Side-chain preferences of a nanobody modelled against a BlaI/MecI/CopY family regulator

The starting design is a nanobody (VHH) of 115 residues that sits against its target, a BlaI/MecI/CopY family transcriptional regulator from Butyrivibrio, mainly through CDR3. No binding was measured, so all the structures and outcomes described here are computed.

Target sequence, possibly one domain of the protein: MKSYSLNTREKTIMELLWSSDTGLTSIEMLNKLDDADWNKLNIFRTINSLIDKDLIKVSGFEQYNTQYARRFTYSITQEEYAARLLEAGGLTFRSLGNIAMAMIKNDGDEDEDSREELIESLQEIIDNLKKESSEKNKQER

Starting nanobody: EVQLVESGGGLVQTGDSLRLSCAASGSGVEDYVLAWFRQAPGKQRELVARVSDDESTKYADFAKVRFTISRDTAKQTVYLQMSSLRPEDTAVYYCAVQTPEYEYWGQGTQVTVSS

In silico complex, binder last:
Amino acid sequence: MKSYSLNTREKTIMELLWSSDTGLTSIEMLNKLDDADWNKLNIFRTINSLIDKDLIKVSGFEQYNTQYARRFTYSITQEEYAARLLEAGGLTFRSLGNIAMAMIKNDGDEDEDSREELIESLQEIIDNLKKESSEKNKQER
Amino acid sequence: EVQLVESGGGLVQTGDSLRLSCAASGSGVEDYVLAWFRQAPGKQRELVARVSDDESTKYADFAKVRFTISRDTAKQTVYLQMSSLRPEDTAVYYCAVQTPEYEYWGQGTQVTVSS
């Protein structure tokens, strides 16, 4: 059974990749992190650990003669990863509405502007759920 | 920089065994992942097997039973022992090193399995 728990280095790399649309080579990751605690070997080991967990994949290559810099991207989205963590904790898709409500209520402030933002966020969630349900029914027809 | 030299290819008959060798040179090779890939005519290059620095291995499904990868850290050499060879194993076999920055491939060695 694969672990969905990530150590600090693994979290850092996943967050970097989830914020990237095109994927990154290891050197590009190093440059973006710009942190003395990262080096080529520990990023390599972190990448290999994430590959073993099926959380990232090779998405392409940058070729130079007989050597190829691997480009990596996520295999699952941040939302998919969060859903897996929730399921491992015993929550299912039937809890989704309650979780969304709790997140929205916890993010809310008590002033009137924050309440209006919360209402708009709730409406967007409702609209998205309705859109997904309509699209699913069309495909089943 | 890493350099790779494959050897051991050739023409064999169905059912034969063959051992491929790949000498890797370069600083730090003992810490890297060594692998074999193959490419049949008209097909894309595919992983056959890989072996990590702690000697853990992974195999493609077609290779799990018939092929064994191993490494000799003192010689910086990776081997692919192939048994019960079949005509569909005919391909150019490439040695590879996966490093933090690059994946390096050798020039390949031809394996041809006649019926």

Residues are numbered sequentially along each chain, without an antibody numbering scheme. In the binder's CDR3, P100 and E101 lie on the target's helices around S26, I27, K40 and F44, while Q98 and Y102 to Y104 meet the target's strand from Q67 to R70. From CDR1, the binder's V33 rests on F44. Each round makes one substitution in the parent, the best design up to that point.

The first round assesses P100L, in CDR3, and its predicted binding is on par with that of the parent. The proline packs against the target's K40 and F44 and hydrogen-bonds through its backbone to S26. Leucine is also nonpolar, but the variant cannot be placed with confidence, so its contacts are uncertain. The starting design remains the parent.

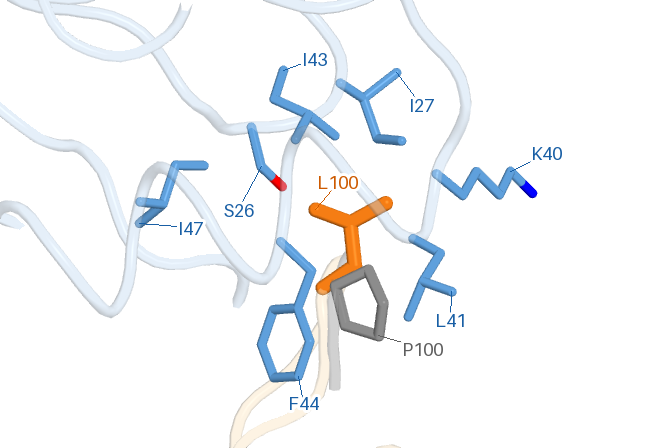
P100L among target residues including S26, K40 and F44, with the old side chain in gray, the new one in orange and the target's residues in blue. In every panel, a dashed line is a polar contact in that particular model; the description keeps to bonds found in a majority of the models.

In CDR1, V33N raises predicted binding. Valine offers only packing against the target's F44. Asparagine keeps that packing and adds a hydrogen bond to the target's N48, which suggests that a small amide suits a spot bordered by both an aromatic ring and a polar group. V33N is carried forward.

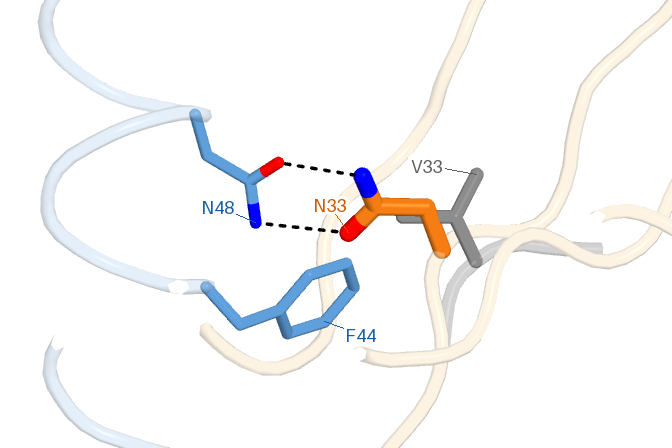
V33N beside the target's F44 and N48.

Under E103K, in CDR3, computed affinity for the target goes down sharply. The glutamate forms a backbone-to-backbone hydrogen bond with the target's Y68 and packs against R70. Lysine could bring a positive charge near that arginine, a plausible source of repulsion, although no reliable pose emerges to confirm it. The substitution is dropped.

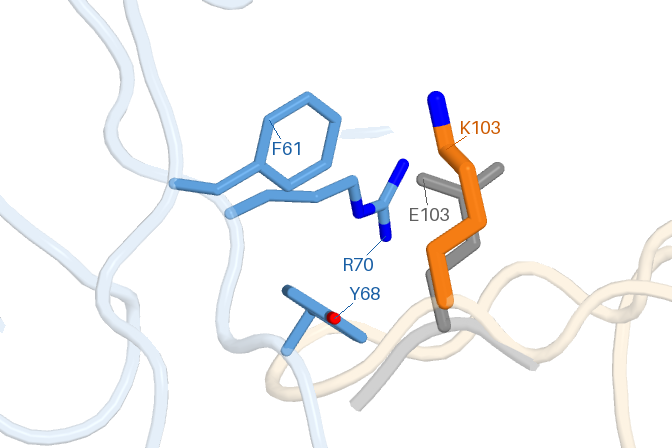
E103K, laid onto the earlier design's pose, with the target's F61, Y68 and R70.

Q98T, also in CDR3, likely makes the nanobody a much looser binder than the parent. The glutamine both packs against the target's R70 and hydrogen-bonds to it. The variant's placement is uncertain, but a short, branched threonine may be unable to reach the arginine. Q98 stays.

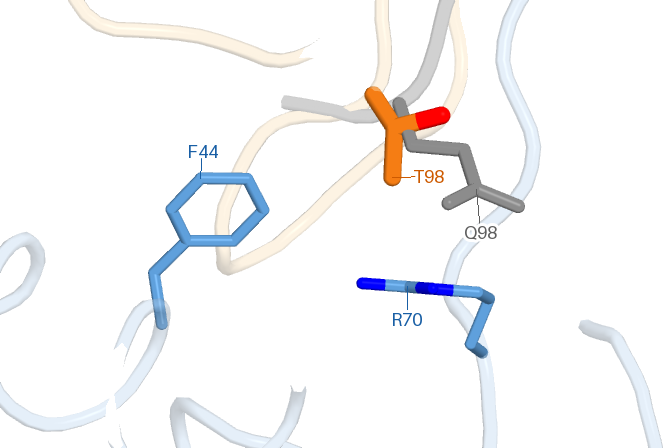
Q98T with the target's F44 and R70.

The next variant carries N33Y in CDR1, and its modelled binding is weaker than the parent's. Tyrosine might in principle pack on the target's F44, but it cannot put a polar group where asparagine meets N48. That explanation is tentative, since the model settles on no clear arrangement. The parent keeps N33.

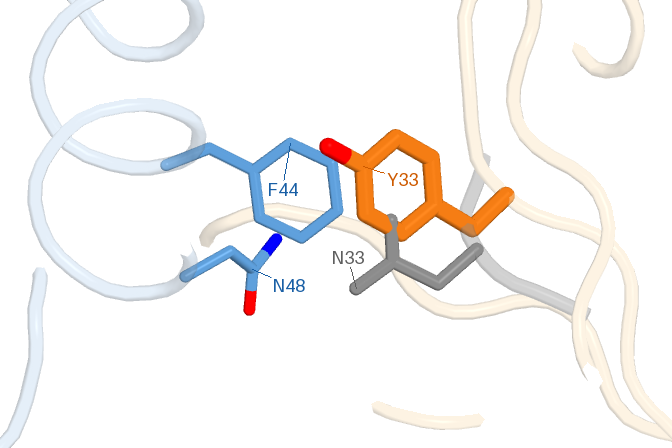
N33Y next to the target's F44 and N48.

In CDR2, R50K lowers predicted binding. In the parent, the arginine forms a salt bridge with the target's D52. Lysine preserves the charge, yet the complex is no longer confidently modelled, so the reach and multiple hydrogen-bond donors of arginine may matter as well. R50 is retained.

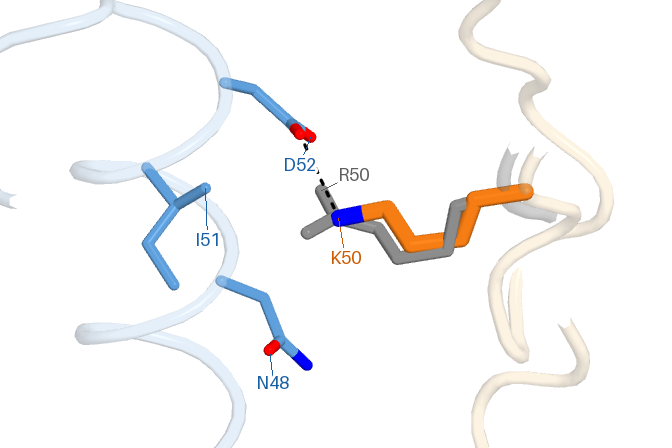
R50K with the target's N48, I51 and D52.

With D31L, in CDR1, expected affinity goes down. The aspartate only grazes the target's F44, and the leucine variant has no dependable pose. So slight a contact does not explain the loss. The parent is unchanged.

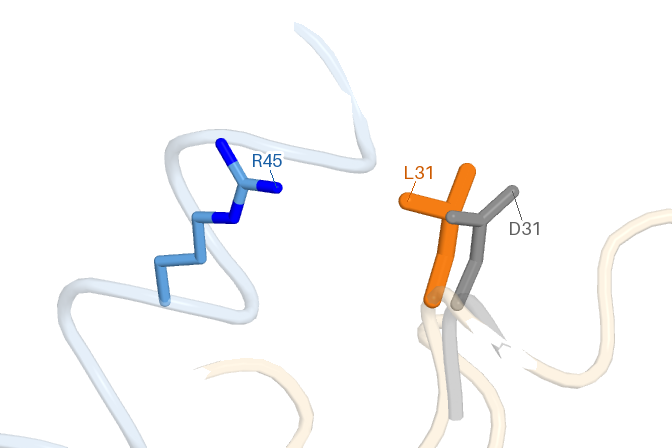
D31L near the target's R45.

Y102F, in CDR3, likely leaves the nanobody neither tighter nor looser than the parent. Both rings pack against the target's Y64, Q67, Y68 and A69. The tyrosine hydroxyl therefore appears dispensable, with the ring doing the work on this strand surface. The parent keeps its tyrosine.

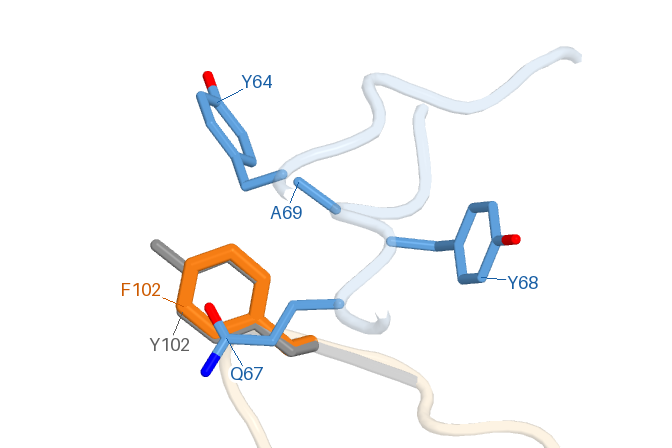
Y102F against the target's Y64, Q67, Y68 and A69.

For the CDR2 variant R50N, computed binding is far weaker than that of the parent. Asparagine is short and neutral, so it cannot reproduce the salt bridge to the target's D52, and its pose is unresolved. The loss exceeds that with lysine, consistent with a need for a long, positive side chain that arginine meets best. R50 again stays.

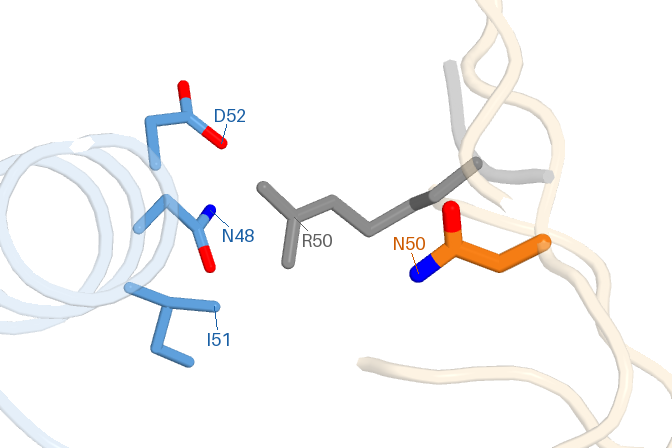
R50N facing the target's N48, I51 and D52.

Elsewhere in CDR2, K58T lowers modelled binding. The lysine forms a salt bridge with D54, in a loop of the target. Threonine has neither the charge nor the length for this, which probably accounts for the decline, though the variant's own contacts cannot be established. It is not kept.

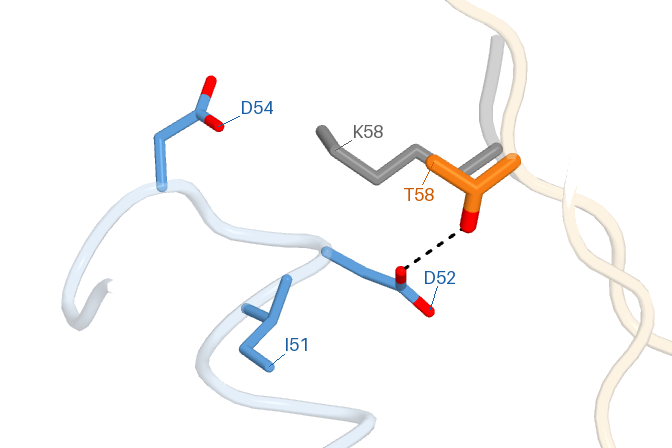
K58T with the target's I51, D52 and D54.

Under N33Q, in CDR1, predicted affinity falls steeply. Glutamine carries the same amide as asparagine, one methylene farther from the backbone. No trustworthy pose is found, but the result suggests that packing on the target's F44 while bonding to N48 depends on the exact position of the amide. N33 is retained.

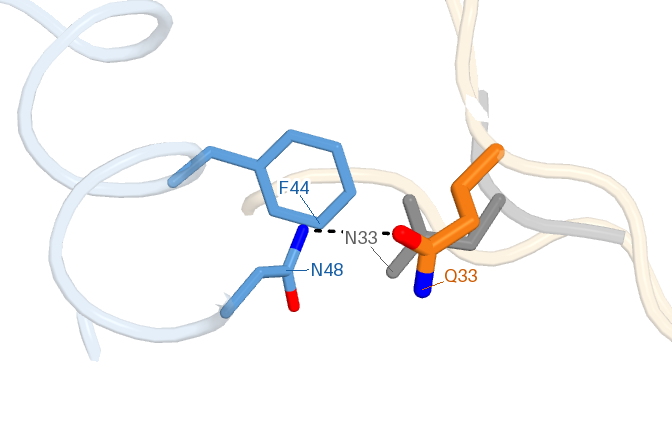
N33Q beside the target's F44 and N48.

E103Q, in CDR3, is expected to make the nanobody a much tighter binder than the parent. The backbone hydrogen bond with the target's Y68 persists, while the side chain now packs against F61 instead of R70. Given the result with lysine, this site seems to prefer a neutral residue to either charge, perhaps because an amide is less costly to shield from water beside an aromatic ring. E103Q joins V33N in the parent.

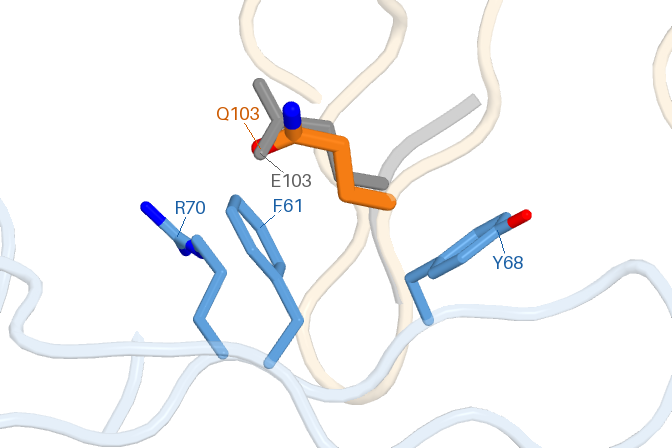
E103Q with the target's F61, Y68 and R70.

The CDR1 variant N33A is assessed against this new parent, and its predicted binding is much weaker. Alanine cannot hydrogen-bond to the target's N48 and offers little surface to F44. The variant's pose is doubtful, but it plausibly gives up both of the asparagine's roles. It is set aside.

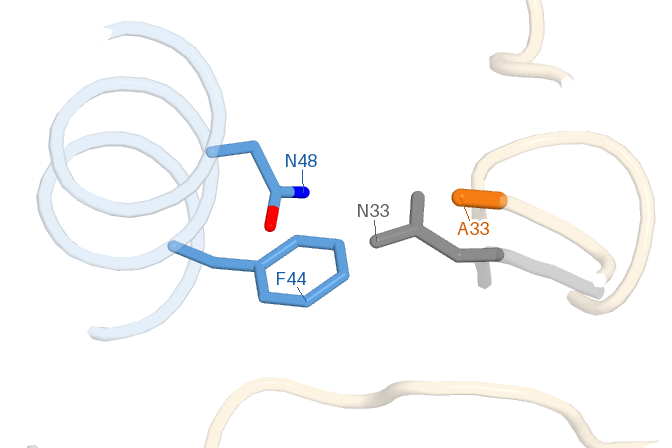
N33A near the target's F44 and N48.

In CDR3, Y102T greatly lowers computed binding. In this parent the tyrosine packs against the target's Y64, Q67 and A69, whereas threonine lies on Q67 and Y68 and misses Y64 and A69. Since phenylalanine is tolerated here, the likely cause is the loss of the broad ring, for which a hydroxyl is no replacement. Y102 stays.

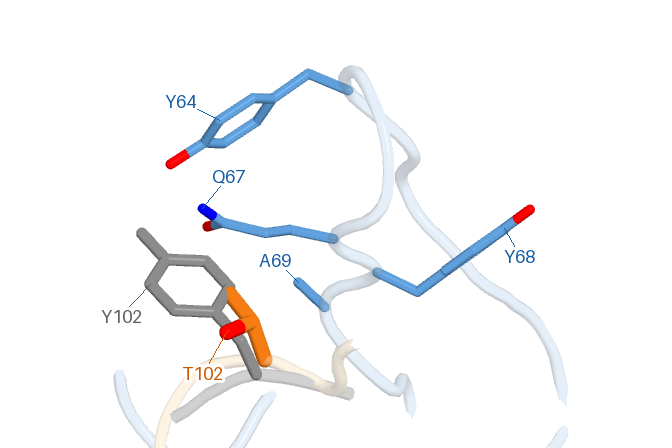
Y102T against the target's Y64, Q67, Y68 and A69.

Under D31L, now made in CDR1 of the parent carrying Q103, modelled affinity holds steady. Here the aspartate packs against the target's L41 and forms a salt bridge with R45, while leucine merely brushes F44 and R45. The contacts do not explain why giving up the bridge is tolerated when the same substitution was unfavorable earlier. A substitution's effect can evidently depend on its parent. D31 is kept.

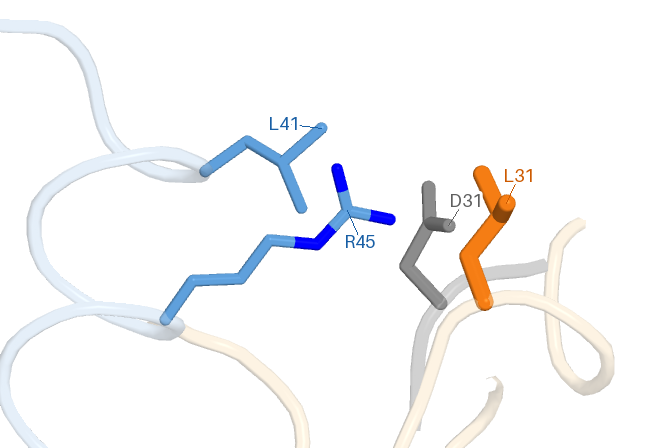
D31L with the target's L41 and R45.

P100F, in CDR3, likely makes the nanobody a tighter binder than the parent. Phenylalanine keeps the backbone hydrogen bond to the target's S26 and the packing on K40 and F44, and extends that packing to S26, I27, L30 and I43. Elsewhere, the binder's E101 loses its salt bridge to the target's K40, and the binder's R50 comes close to the like-charged R70 of the target. Fuller coverage of this largely hydrophobic patch appears to outweigh both costs. Leucine gave no gain in the starting design, so ring size or shape may count. P100F is carried forward.

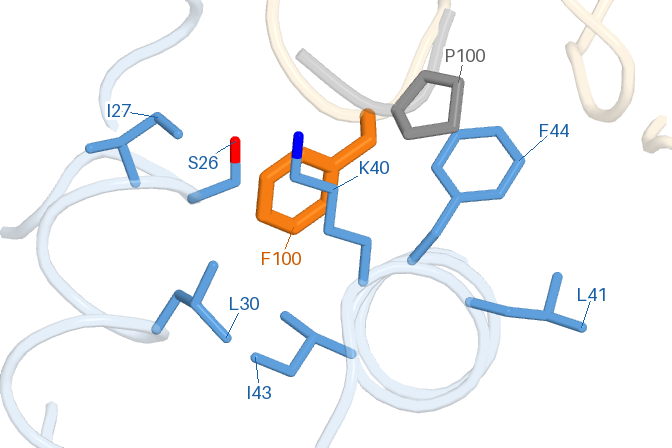
P100F among target residues including S26, I27, L30, K40, I43 and F44.

The variant with D53E, in CDR2, has predicted binding comparable to the parent's. Aspartate and glutamate each form a salt bridge with the target's R45, so this pairing seems to accommodate either length of acidic side chain. The parent keeps D53.

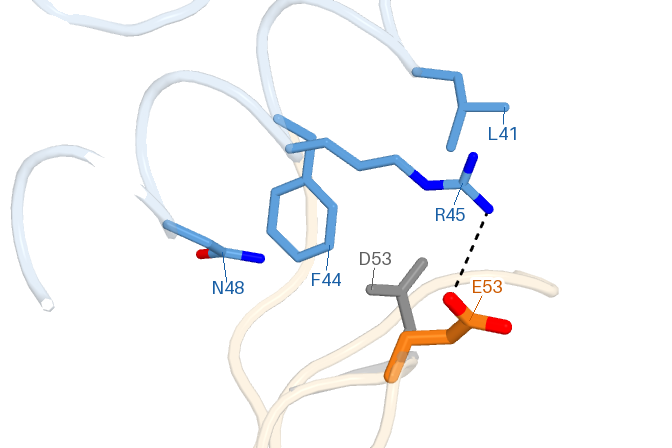
D53E with the target's L41, F44, R45 and N48.

In CDR1, N33G markedly lowers predicted binding. Glycine has no side chain to meet the target's F44 or N48, and it may also loosen the loop. The model cannot position this variant reliably, but the outcome agrees with that for alanine. N33 remains.

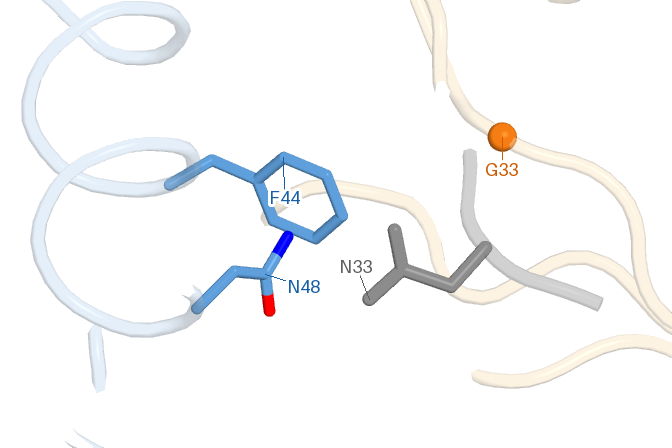
N33G beside the target's F44 and N48.

The best design overall carries V33N, P100F and E103Q. Its predicted binding is far stronger than that of the starting design, and its interface is modelled with confidence.

Final nanobody: EVQLVESGGGLVQTGDSLRLSCAASGSGVEDYNLAWFRQAPGKQRELVARVSDDESTKYADFAKVRFTISRDTAKQTVYLQMSSLRPEDTAVYYCAVQTFEYQYWGQGTQVTVSS

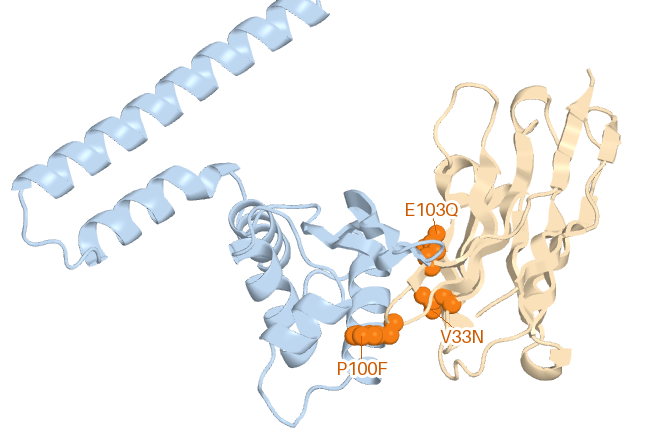
The whole final complex, with the target in pale blue, the binder in pale orange and the side chains that differ from the start as orange spheres.

On the target's helices, the predictions favor a large aromatic residue at binder position 100, covering I27, L30, I43 and F44, and asparagine at position 33, where it meets both F44 and N48. Valine, tyrosine, glutamine, alanine and glycine all fare worse at 33. Along the target's strands, they favor glutamine at binder position 98 to reach R70, a tyrosine or phenylalanine ring at 102, and a neutral glutamine at 103, which packs on F61 while its backbone pairs with Y68. The binder's Y104 and W105 also contact these strands, but their preferences are untested.

In CDR2, the predictions favor long, positive side chains opposite the target's acidic residues, with arginine at 50 for D52 and lysine at 58 for D54. Either acid serves at binder position 53 opposite the target's R45, while the value of the acid at 31 depends on the parent. The changes they disfavor are shortening the side chains at binder positions 50, 58 and 98, removing the ring at 102, placing a charge at 103, especially a positive one, and replacing the asparagine at 33.